# Mutating a nanobody against PRELI domain-containing protein 2-like

The target was PRELI domain-containing protein 2-like isoform X1, from *Lineus longissimus*.

Target sequence: MVIHIDVKHVFKYPIESVAHAHLNKYIIAKDNFVERIDTHEKKVDGLAGLVYRRRIATCTNVVPYLLRKLNLLNEPNIHLEEESWFYHRRRRLELKSRSLTWSHYALLSEESTFEPCETNTKWTVLRQHGMINIHGIGPLGRLIEMFAEGFLHQGVKRGLNNMEQLLHDHHGVPDSNVPSVNKEDGETHTTTNFHSSGT

Starting nanobody, numbered sequentially rather than by an antibody scheme: QVQLQESGGGLVQPGGSLRLSCAASGSTSDLFFRGWYRQVPGKERELVATILYSGRTAFADSARGRFTISRGNAKNTVYLQMNNLKPEDTAVYYCWSFQLFSDDGLTWGQGTQVTVSS

A model of the two together, with the target as the first chain:
Amino acid sequence: MVIHIDVKHVFKYPIESVAHAHLNKYIIAKDNFVERIDTHEKKVDGLAGLVYRRRIATCTNVVPYLLRKLNLLNEPNIHLEEESWFYHRRRRLELKSRSLTWSHYALLSEESTFEPCETNTKWTVLRQHGMINIHGIGPLGRLIEMFAEGFLHQGVKRGLNNMEQLLHDHHGVPDSNVPSVNKEDGETHTTTNFHSSGT
Amino acid sequence: QVQLQESGGGLVQPGGSLRLSCAASGSTSDLFFRGWYRQVPGKERELVATILYSGRTAFADSARGRFTISRGNAKNTVYLQMNNLKPEDTAVYYCWSFQLFSDDGLTWGQGTQVTVSS
């Protein structure tokens, strides 16, 4: 059984801000699902203007204990691999993610692209495709399929909300017509070369 | 900080029907799973039926075709309609709920006894 989700979302921030926020979000902000993220590979291609990263996220196993009757679902953590290609001159971020845990029973994968919005280049369009492919799981199969479907939808929703919050906290209010360069709500948004004001 | 209260258990003859109710209170806006487990003394709790936040349902093989799970209009109450009851359905029935992305998202009710006996 294969479950798909397609998402389009517009962040009212430049891609440089969005890419920086995504790549640093687990360093900058606490996340009670992602416990740790480790960079396993980083490659820089100066001719292409490309920074490639492969990271492994160690996540909390959120499968309810009572659904873990099989030893195969009892792992204390879930491991997700993320590959990222940031083409800084083309102003494009590409992501591919896949689950490493439970590969004999289910594969979660996600592909995302971030690029400037055609109608406002100070904004970023995310296009995301998520997929879960579930293989013959025996008597708990339908319950695991229901969990996986809900997890995919709620995980995407959670990911978008986390990104919007992080961008708001570190880059001010969304860019609509007037950047939030004069706001001092107790924090100065001075992180990254994406901030023209350096607030 | 979800609280669950079951009701509707009792004694019924084989072939009879019962409807269990589970009222939820507290922080109920993010319940991912709701459902029913049952426990025969000396055995582990087993799944009977569950409903996902989207309305999708799943049933144990022993319950499929005989039991139905639903939510009330306000969605604070979950019902288990049990038809064609058999002596082997005798157990304590526990309502449960689960919140995704919470530290300890699993909540149980106090249980309600169902006895199927002639």
């Amino acid at each position: 059984m294969v479950i798909h989700i397609d998402v389009k979302h517009v962040f009212k921030y430049p891609i440089e801000s969005v890419a920086h926020a995504h790549l640093n979000k687990y360093i900058i902000a606490k996340d009670n699902f992602v416990e740790r993220i480790d960079t396993h590979e980083k490659k820089v291609d100066g001719l292409a203007g490309l920074v490639y990263r492969r990271r492994i996220a160690t996540c909390t196993n959120v499968v309810p204990y009572l659904l873990r009757k099989l030893n195969l679902l009892n792992e204390p953590n879930i491991h997700l691999e993320e590959e990222s290609w940031f083409y800084h001159r083309r102003r494009r971020l590409e992501l591919k993610s896949r689950s490493l845990t439970w590969s004999h029973y289910a594969l979660l994968s996600e592909e995302s692209t971030f690029e400037p919005c055609e109608t406002n280049t100070k904004w970023t369009v995310l296009r995301q495709h998520g997929m879960i492919n579930i293989h013959g799981i025996g008597p708990l199969g339908r319950l695991i399929e229901m969990f996986a479907e809900g997890f995919l939808h709620q995980g995407v929703k959670r990911g978008l909300n986390n990104m919007e919050q992080l961008l708001h906290d570190h880059h001010g209010v969304p860019d609509s017509n007037v950047p939030s360069v004069n706001k001092e709500d107790g924090e100065t948004h001075t992180t990254t070369n994406f901030h023209s004001s350096g607030t | 900080q979800v609280q669950l209260q079951e009701s509707g258990g009792g004694l019924v003859q084989p072939g009879g029907s019962l409807r269990l109710s589970c009222a939820a209170s507290g922080s109920t806006s993010d319940l991912f799973f709701r459902g029913w487990y049952r426990q025969v003394p000396g055995k582990e709790r087993e799944l009977v039926a569950t409903i996902l936040y989207s309305g999708r349902t799943a049933f144990a093989d022993s319950a499929r075709g005989r039991f139905t799970i639903s939510r009330g209009n306000a969605k604070n109450t979950v019902y288990l309609q049990m038809n064609n009851l058999k002596p082997e359905d005798t157990a304590v029935y526990y309502c449960w709920s689960f919140q995704l992305f919470s530290d300890d998202g699993l909540t149980w009710g106090q249980g309600t006894q169902v006895t199927v006996s002639s």

All structures and binding outcomes here were computed, not measured.

## Trial 1

The binder was mutated from T to F at position 50 and A to S at position 58, both in CDR2. T50 had grazed target L143 and M146, while A58 had rested against R142 and M146.

The variant was predicted to bind far worse than the starting design, which remained the incumbent. No reliable pose emerged, so crowding by the new ring could only be suspected.

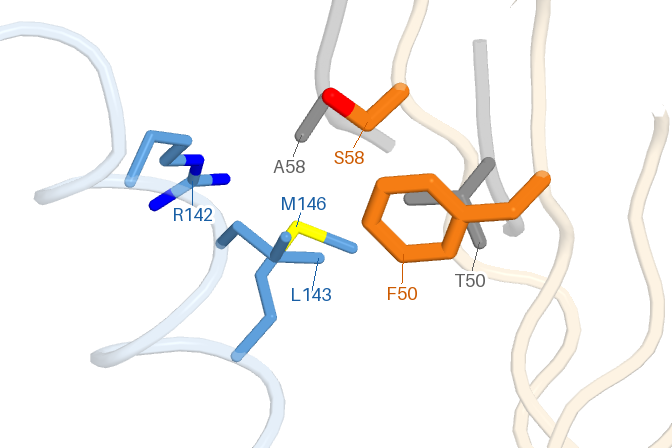
T to F at position 50 and A to S at position 58, with old side chains gray, new ones orange, and target R142, L143 and M146 blue. These views use one predicted model apiece and draw its polar contacts as dashes; a bond that most other predictions lack is treated as absent in the text.

## Trial 2

CDR3 received F to L at position 98 and L to P at position 100. F98 had touched target P64, and L100 had met V62, F147, F151 and Q154.

Next to the incumbent, this variant bound far worse in the prediction and could not be placed with confidence. Proline may have distorted the loop, though either mutation could have been responsible.

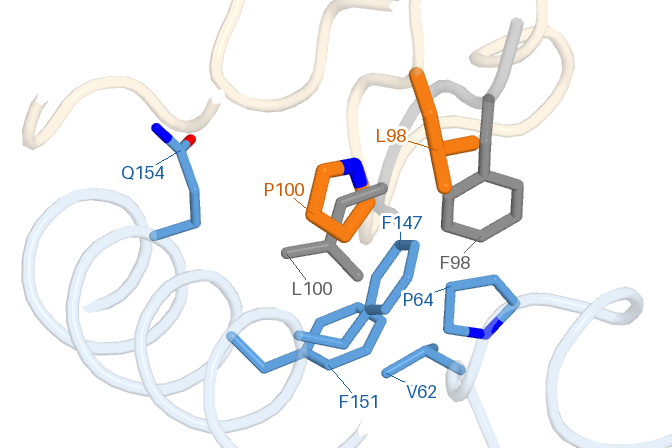
F to L at position 98 and L to P at position 100, near target V62, P64, F147 and F151.

## Trial 3

This trial paired T to R at position 50 with R to I at position 56. T50 had skimmed target L143 and M146; R56 had lain against M146 and formed a salt bridge with E149.

Predicted affinity declined steeply from the incumbent's. The pose was uncertain, but moving a positive charge away from its acidic partner and toward hydrophobic residues was plausibly costly.

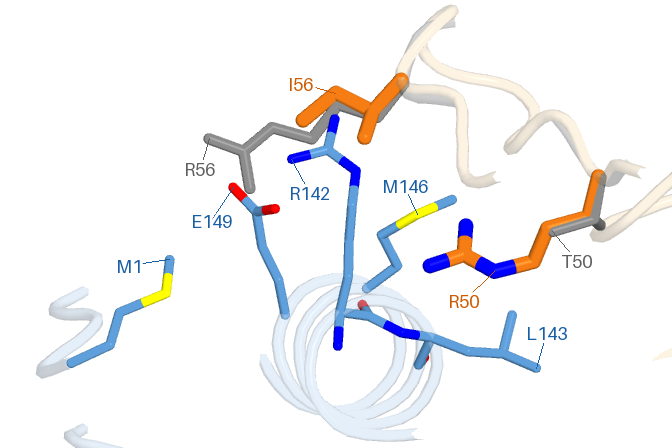
T to R at position 50 and R to I at position 56, overlaid on the incumbent's pose near target L143, M146 and E149.

## Trial 4

The mutations were R to K at position 56 and L to I at position 100. R56 had engaged target M146 and E149, and L100 had contacted V62, F147, F151 and Q154.

The variant showed much poorer computed binding, with no dependable structure to explain it. Conserving charge at one site and hydrophobicity at the other was apparently not enough.

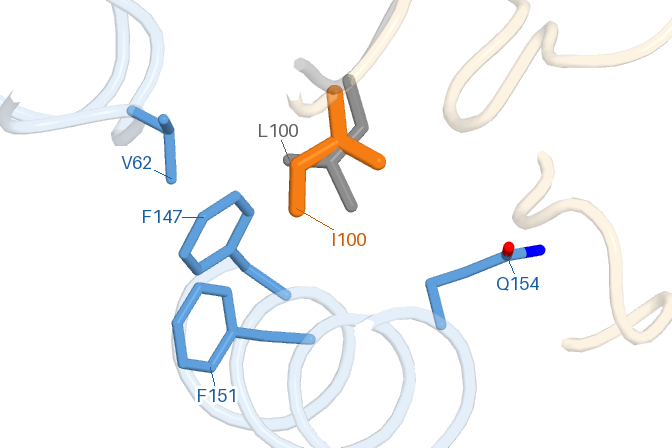
L to I at position 100, beside target V62, F147, F151 and Q154.

## Trial 5

Y to F at position 53 removed the hydroxyl from a CDR2 ring that had leaned on target G150 and Q154.

The variant was expected to bind about as well as the incumbent, which was kept. F53 retained both contacts, and binder L52 also reached G150. The hydroxyl seemed to contribute little.

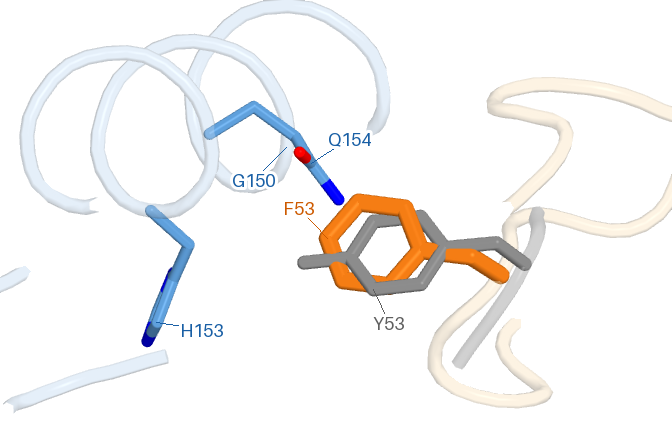
Y to F at position 53, beside target G150, H153 and Q154.

## Trial 6

F to I at position 32 replaced a CDR1 ring that had spanned target F147, G150, F151 and Q154.

This yielded a binder predicted to grip less firmly than the incumbent. I32 kept G150 and Q154 but lost both phenylalanines, probably for lack of reach. Nearby contacts shifted, and a new salt bridge from binder D30 to target K157 evidently did not compensate.

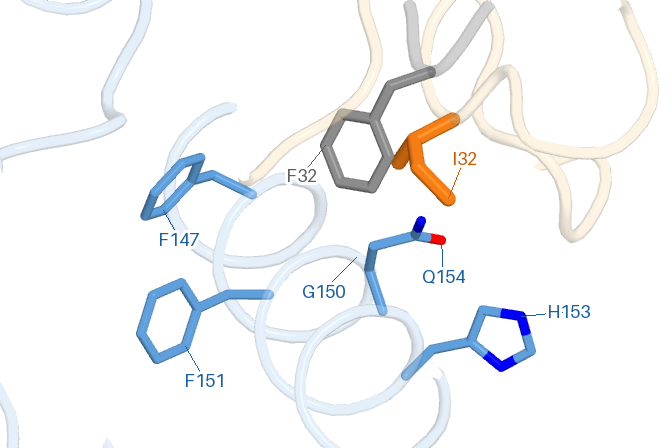
F to I at position 32, facing target F147, G150, F151 and Q154.

## Trial 7

Y to S at position 53 accompanied F to W at position 98. Y53 had touched target G150 and Q154, and F98 had sat against P64.

The pair was predicted to bind far worse. Without a trustworthy pose, the effect of removing one ring could not be told from that of enlarging the other.

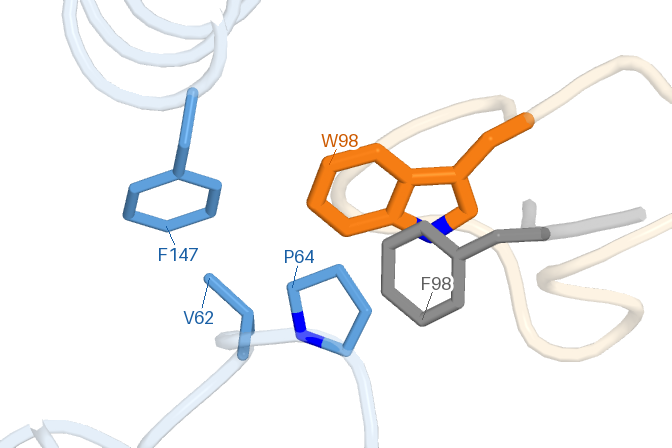
F to W at position 98, near target V62, P64 and F147.

## Trial 8

The binder received L to W at position 52 and F to I at position 101. L52 had touched target M146, while F101 had nestled among target F33, F151, Q154, G155 and R158.

Beside the incumbent, its modelled binding was far weaker, and no convincing complex formed. Tryptophan may have been too bulky, or isoleucine too small to replace the ring.

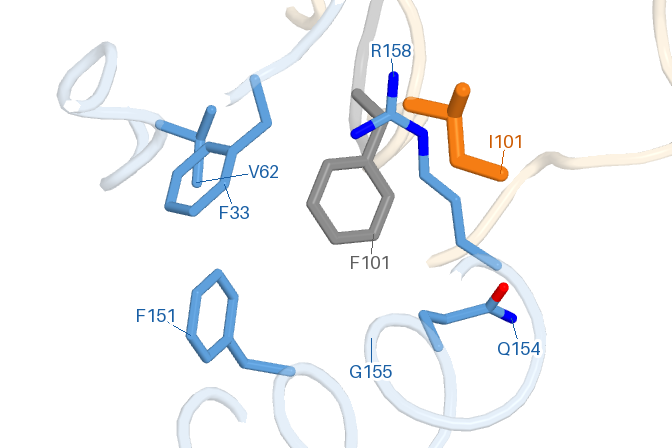
F to I at position 101, among target F33, F151, Q154, G155 and R158.

## Trial 9

F to L at position 32 was combined with L to P at position 100. Both old residues had contacted target F147, F151 and Q154, with F32 also reaching G150 and L100 reaching V62.

Computed affinity fell far below the incumbent's. L32 held only Q154 and P100 only F151. Despite some new contacts elsewhere, thinner coverage of this hydrophobic patch was the likely cause.

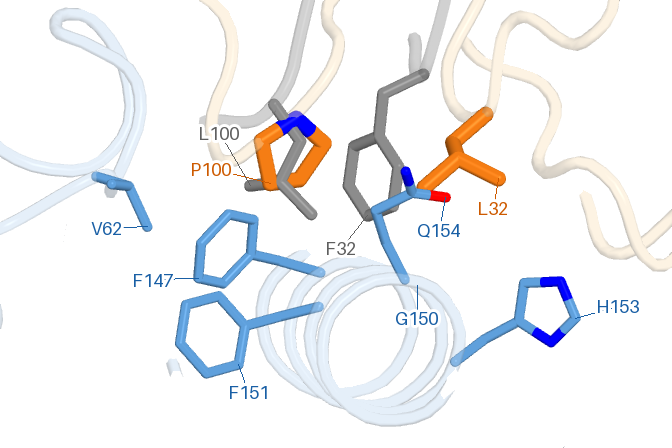
F to L at position 32 and L to P at position 100, near target V62, F147, F151 and Q154.

## Trial 10

The mutations were F to A at position 33 and A to I at position 58. Binder F33 had covered target L143, M146 and F147, and A58 had met R142 and M146.

The variant showed far poorer predicted binding and lacked a settled pose. Losing the CDR1 ring may have left a gap, but that mutation was not tested alone.

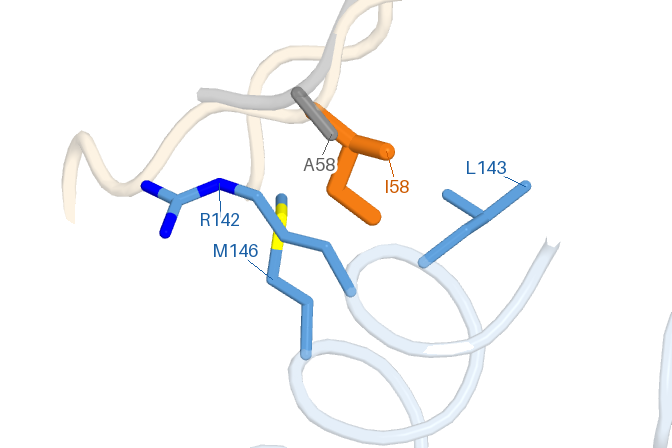
A to I at position 58, overlaid on the incumbent's pose beside target R142, L143 and M146.

## Trial 11

T to I at position 50 came with R to S at position 56. T50 had brushed target L143 and M146, and R56 had engaged M146 and E149.

The variant was expected to bind less tightly than the incumbent. I50 settled against L143 and S56 still touched M146, but the E149 salt bridge disappeared, as did contacts from binder A58 and W108. Those losses probably outweighed the gain.

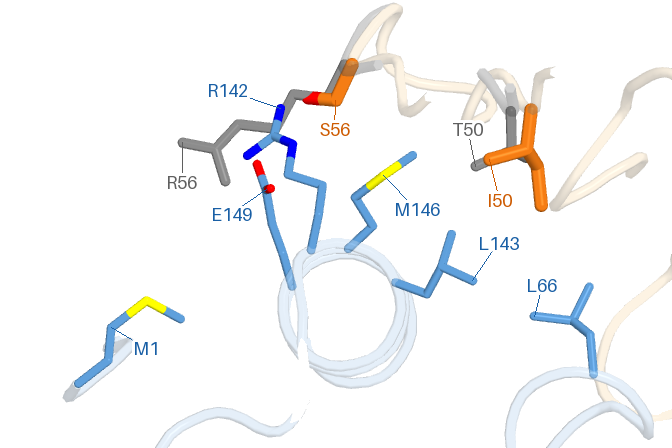
T to I at position 50 and R to S at position 56, near target L143, M146 and E149.

## Trial 12

This trial combined A to F at position 58 with L to E at position 106. A58 had contacted target R142 and M146, while L106, in CDR3, had grazed L66.

The resulting binder was predicted to grip more firmly and became the incumbent. F58 kept alanine's contacts and added target L140 and L143, whereas E106 only brushed Y65. Binder L47 took over from Y37 against target L66, and binder T57 lost a backbone hydrogen bond to R142. Broader hydrophobic contact by the ring was a plausible explanation, although neither mutation was isolated.

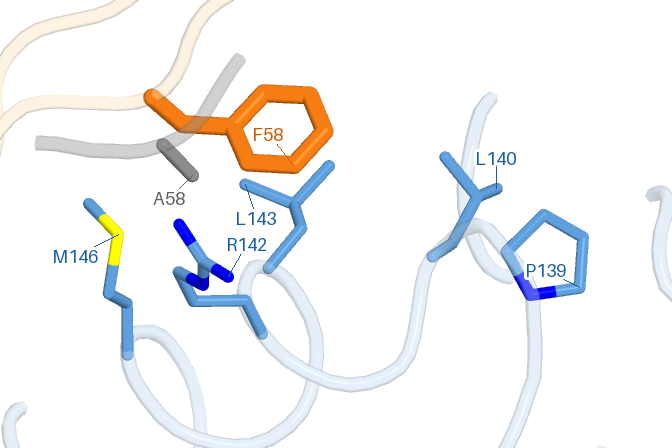
A to F at position 58, against target L140, R142, L143 and M146.

## Trial 13

Y to F at position 53 was applied to the new incumbent, where Y53 still lay against target G150 and Q154.

The variant was predicted to bind about the same and was not adopted. F53 kept both contacts and added target H153, again suggesting a dispensable hydroxyl.

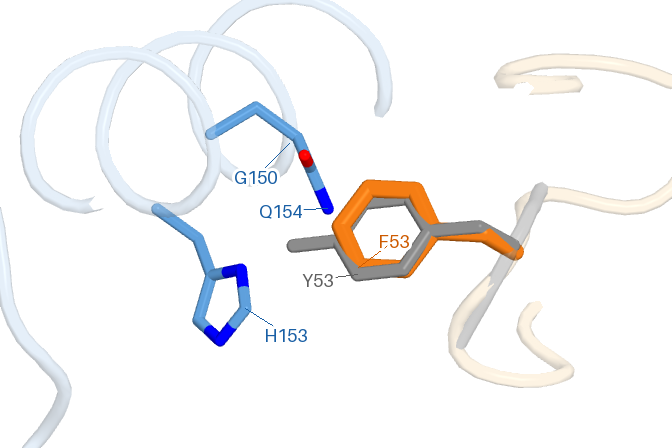
Y to F at position 53, with target G150, H153 and Q154.

## Trial 14

G to R at position 105 put a long, charged side chain at a CDR3 site that had made no consistent target contact.

Compared with the incumbent, the variant bound better in the prediction and replaced it. R105 hydrogen-bonded to the backbone of target N61 and lay against V62, while binder E106 gained a hydrogen bond to the backbone of Y65. These gains apparently outweighed any repulsion between R105 and nearby target R68.

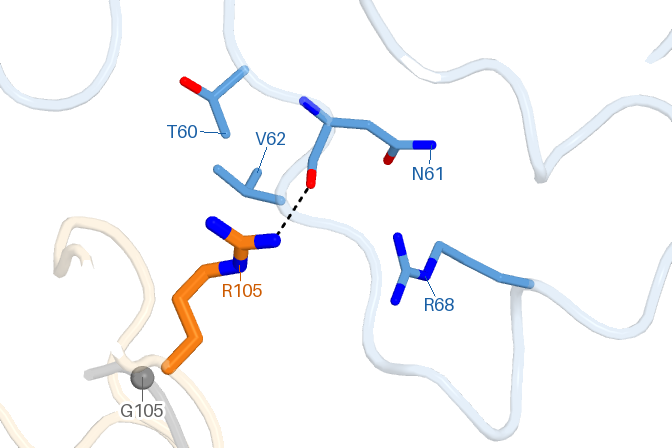
G to R at position 105, near target T60, N61, V62 and R68.

## Trial 15

D to S at position 103 removed a charge from a CDR3 residue that had lightly touched target N32.

Predicted affinity hardly departed from that of the incumbent, which stayed. S103 remained just as marginal, suggesting that little depended on this side chain.

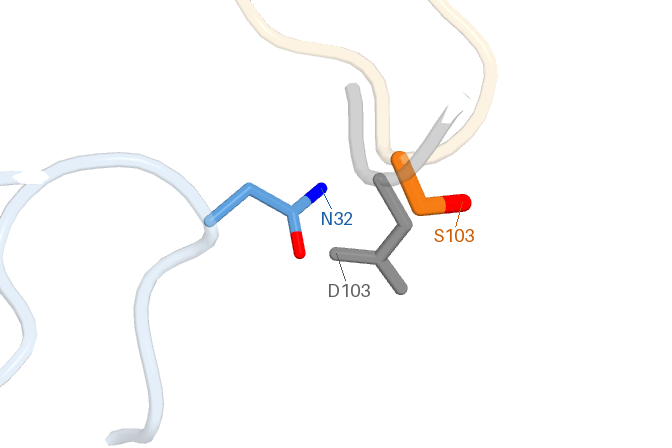
D to S at position 103, beside target N32.

## Trial 16

L to S at position 52 placed a small polar residue where leucine had pressed against target M146.

The variant showed poorer modelled binding. S52 scarcely reached M146, and binder Y53 lost target Q154. Although contacts appeared elsewhere, the methionine seemed to prefer a hydrophobic partner here.

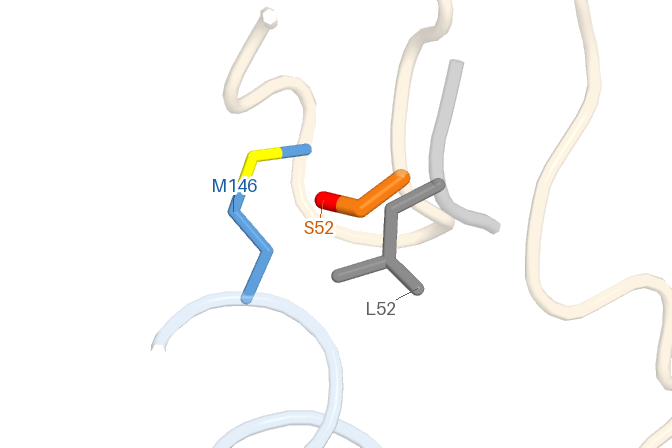
L to S at position 52, beside target M146.

## Trial 17

R to Y at position 56 was paired with F to E at position 58. R56 had touched target M146 and bridged to E149, close to the like-charged R142; F58 had covered L140, R142, L143 and M146.

The variant was expected to bind far less tightly than the incumbent. Y56 contacted R142, L143 and M146 but made no salt bridge, and E58 had no lasting contact. Losing the charge pair, the ring at 58 or both likely explained the drop.

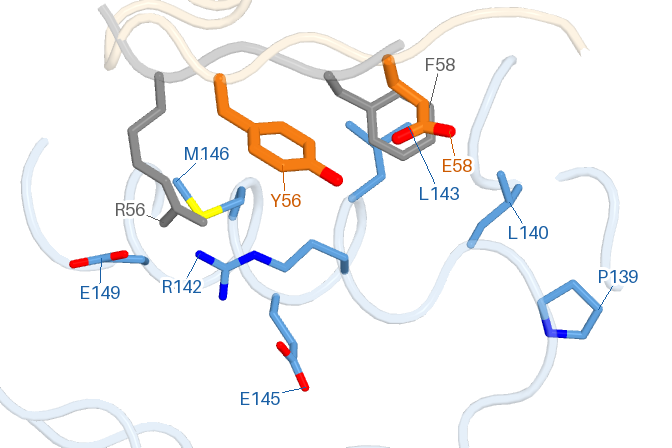
R to Y at position 56 and F to E at position 58, near target L140, R142, L143, M146 and E149.

## What the predictions favored

The best design came from trial 14 and was predicted to bind far better than the start. It carried A to F at position 58, G to R at position 105 and L to E at position 106.

Final sequence: QVQLQESGGGLVQPGGSLRLSCAASGSTSDLFFRGWYRQVPGKERELVATILYSGRTFFADSARGRFTISRGNAKNTVYLQMNNLKPEDTAVYYCWSFQLFSDDRETWGQGTQVTVSS

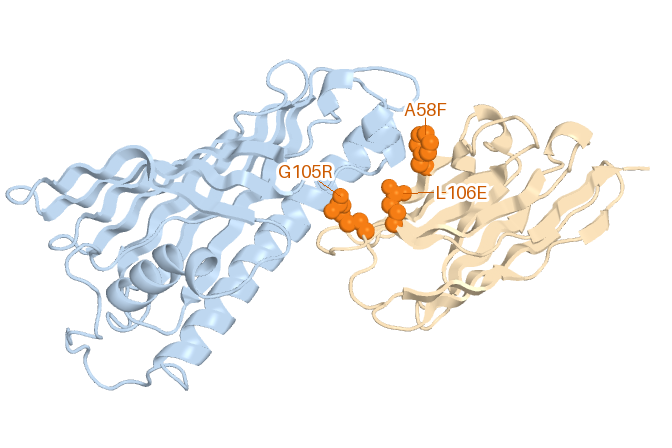
The final complex, with the target pale blue, the binder pale orange and the mutated side chains as orange spheres.

The predictions favored hydrophobic coverage of the target's helical face at L143, M146, F147 and F151. The binder supplied it with phenylalanines at 32, 33, 58 and 101 and leucines at 52 and 100, while F98 covered target P64. Of these, only 32 and 52 were tested singly. Around that core, the favored design used R56 to pair with target E149, and R105 and E106 to hydrogen-bond to the target's backbone. Position 53 accepted Y or F, and 103 accepted D or S.

The predictions argued against shrinking F32 or making position 52 small and polar. On the less direct evidence of paired mutations, they also disfavored replacing R56, F98 or L100, enlarging T50, removing the binder's rings at 33 or 101, and putting an acid at 58.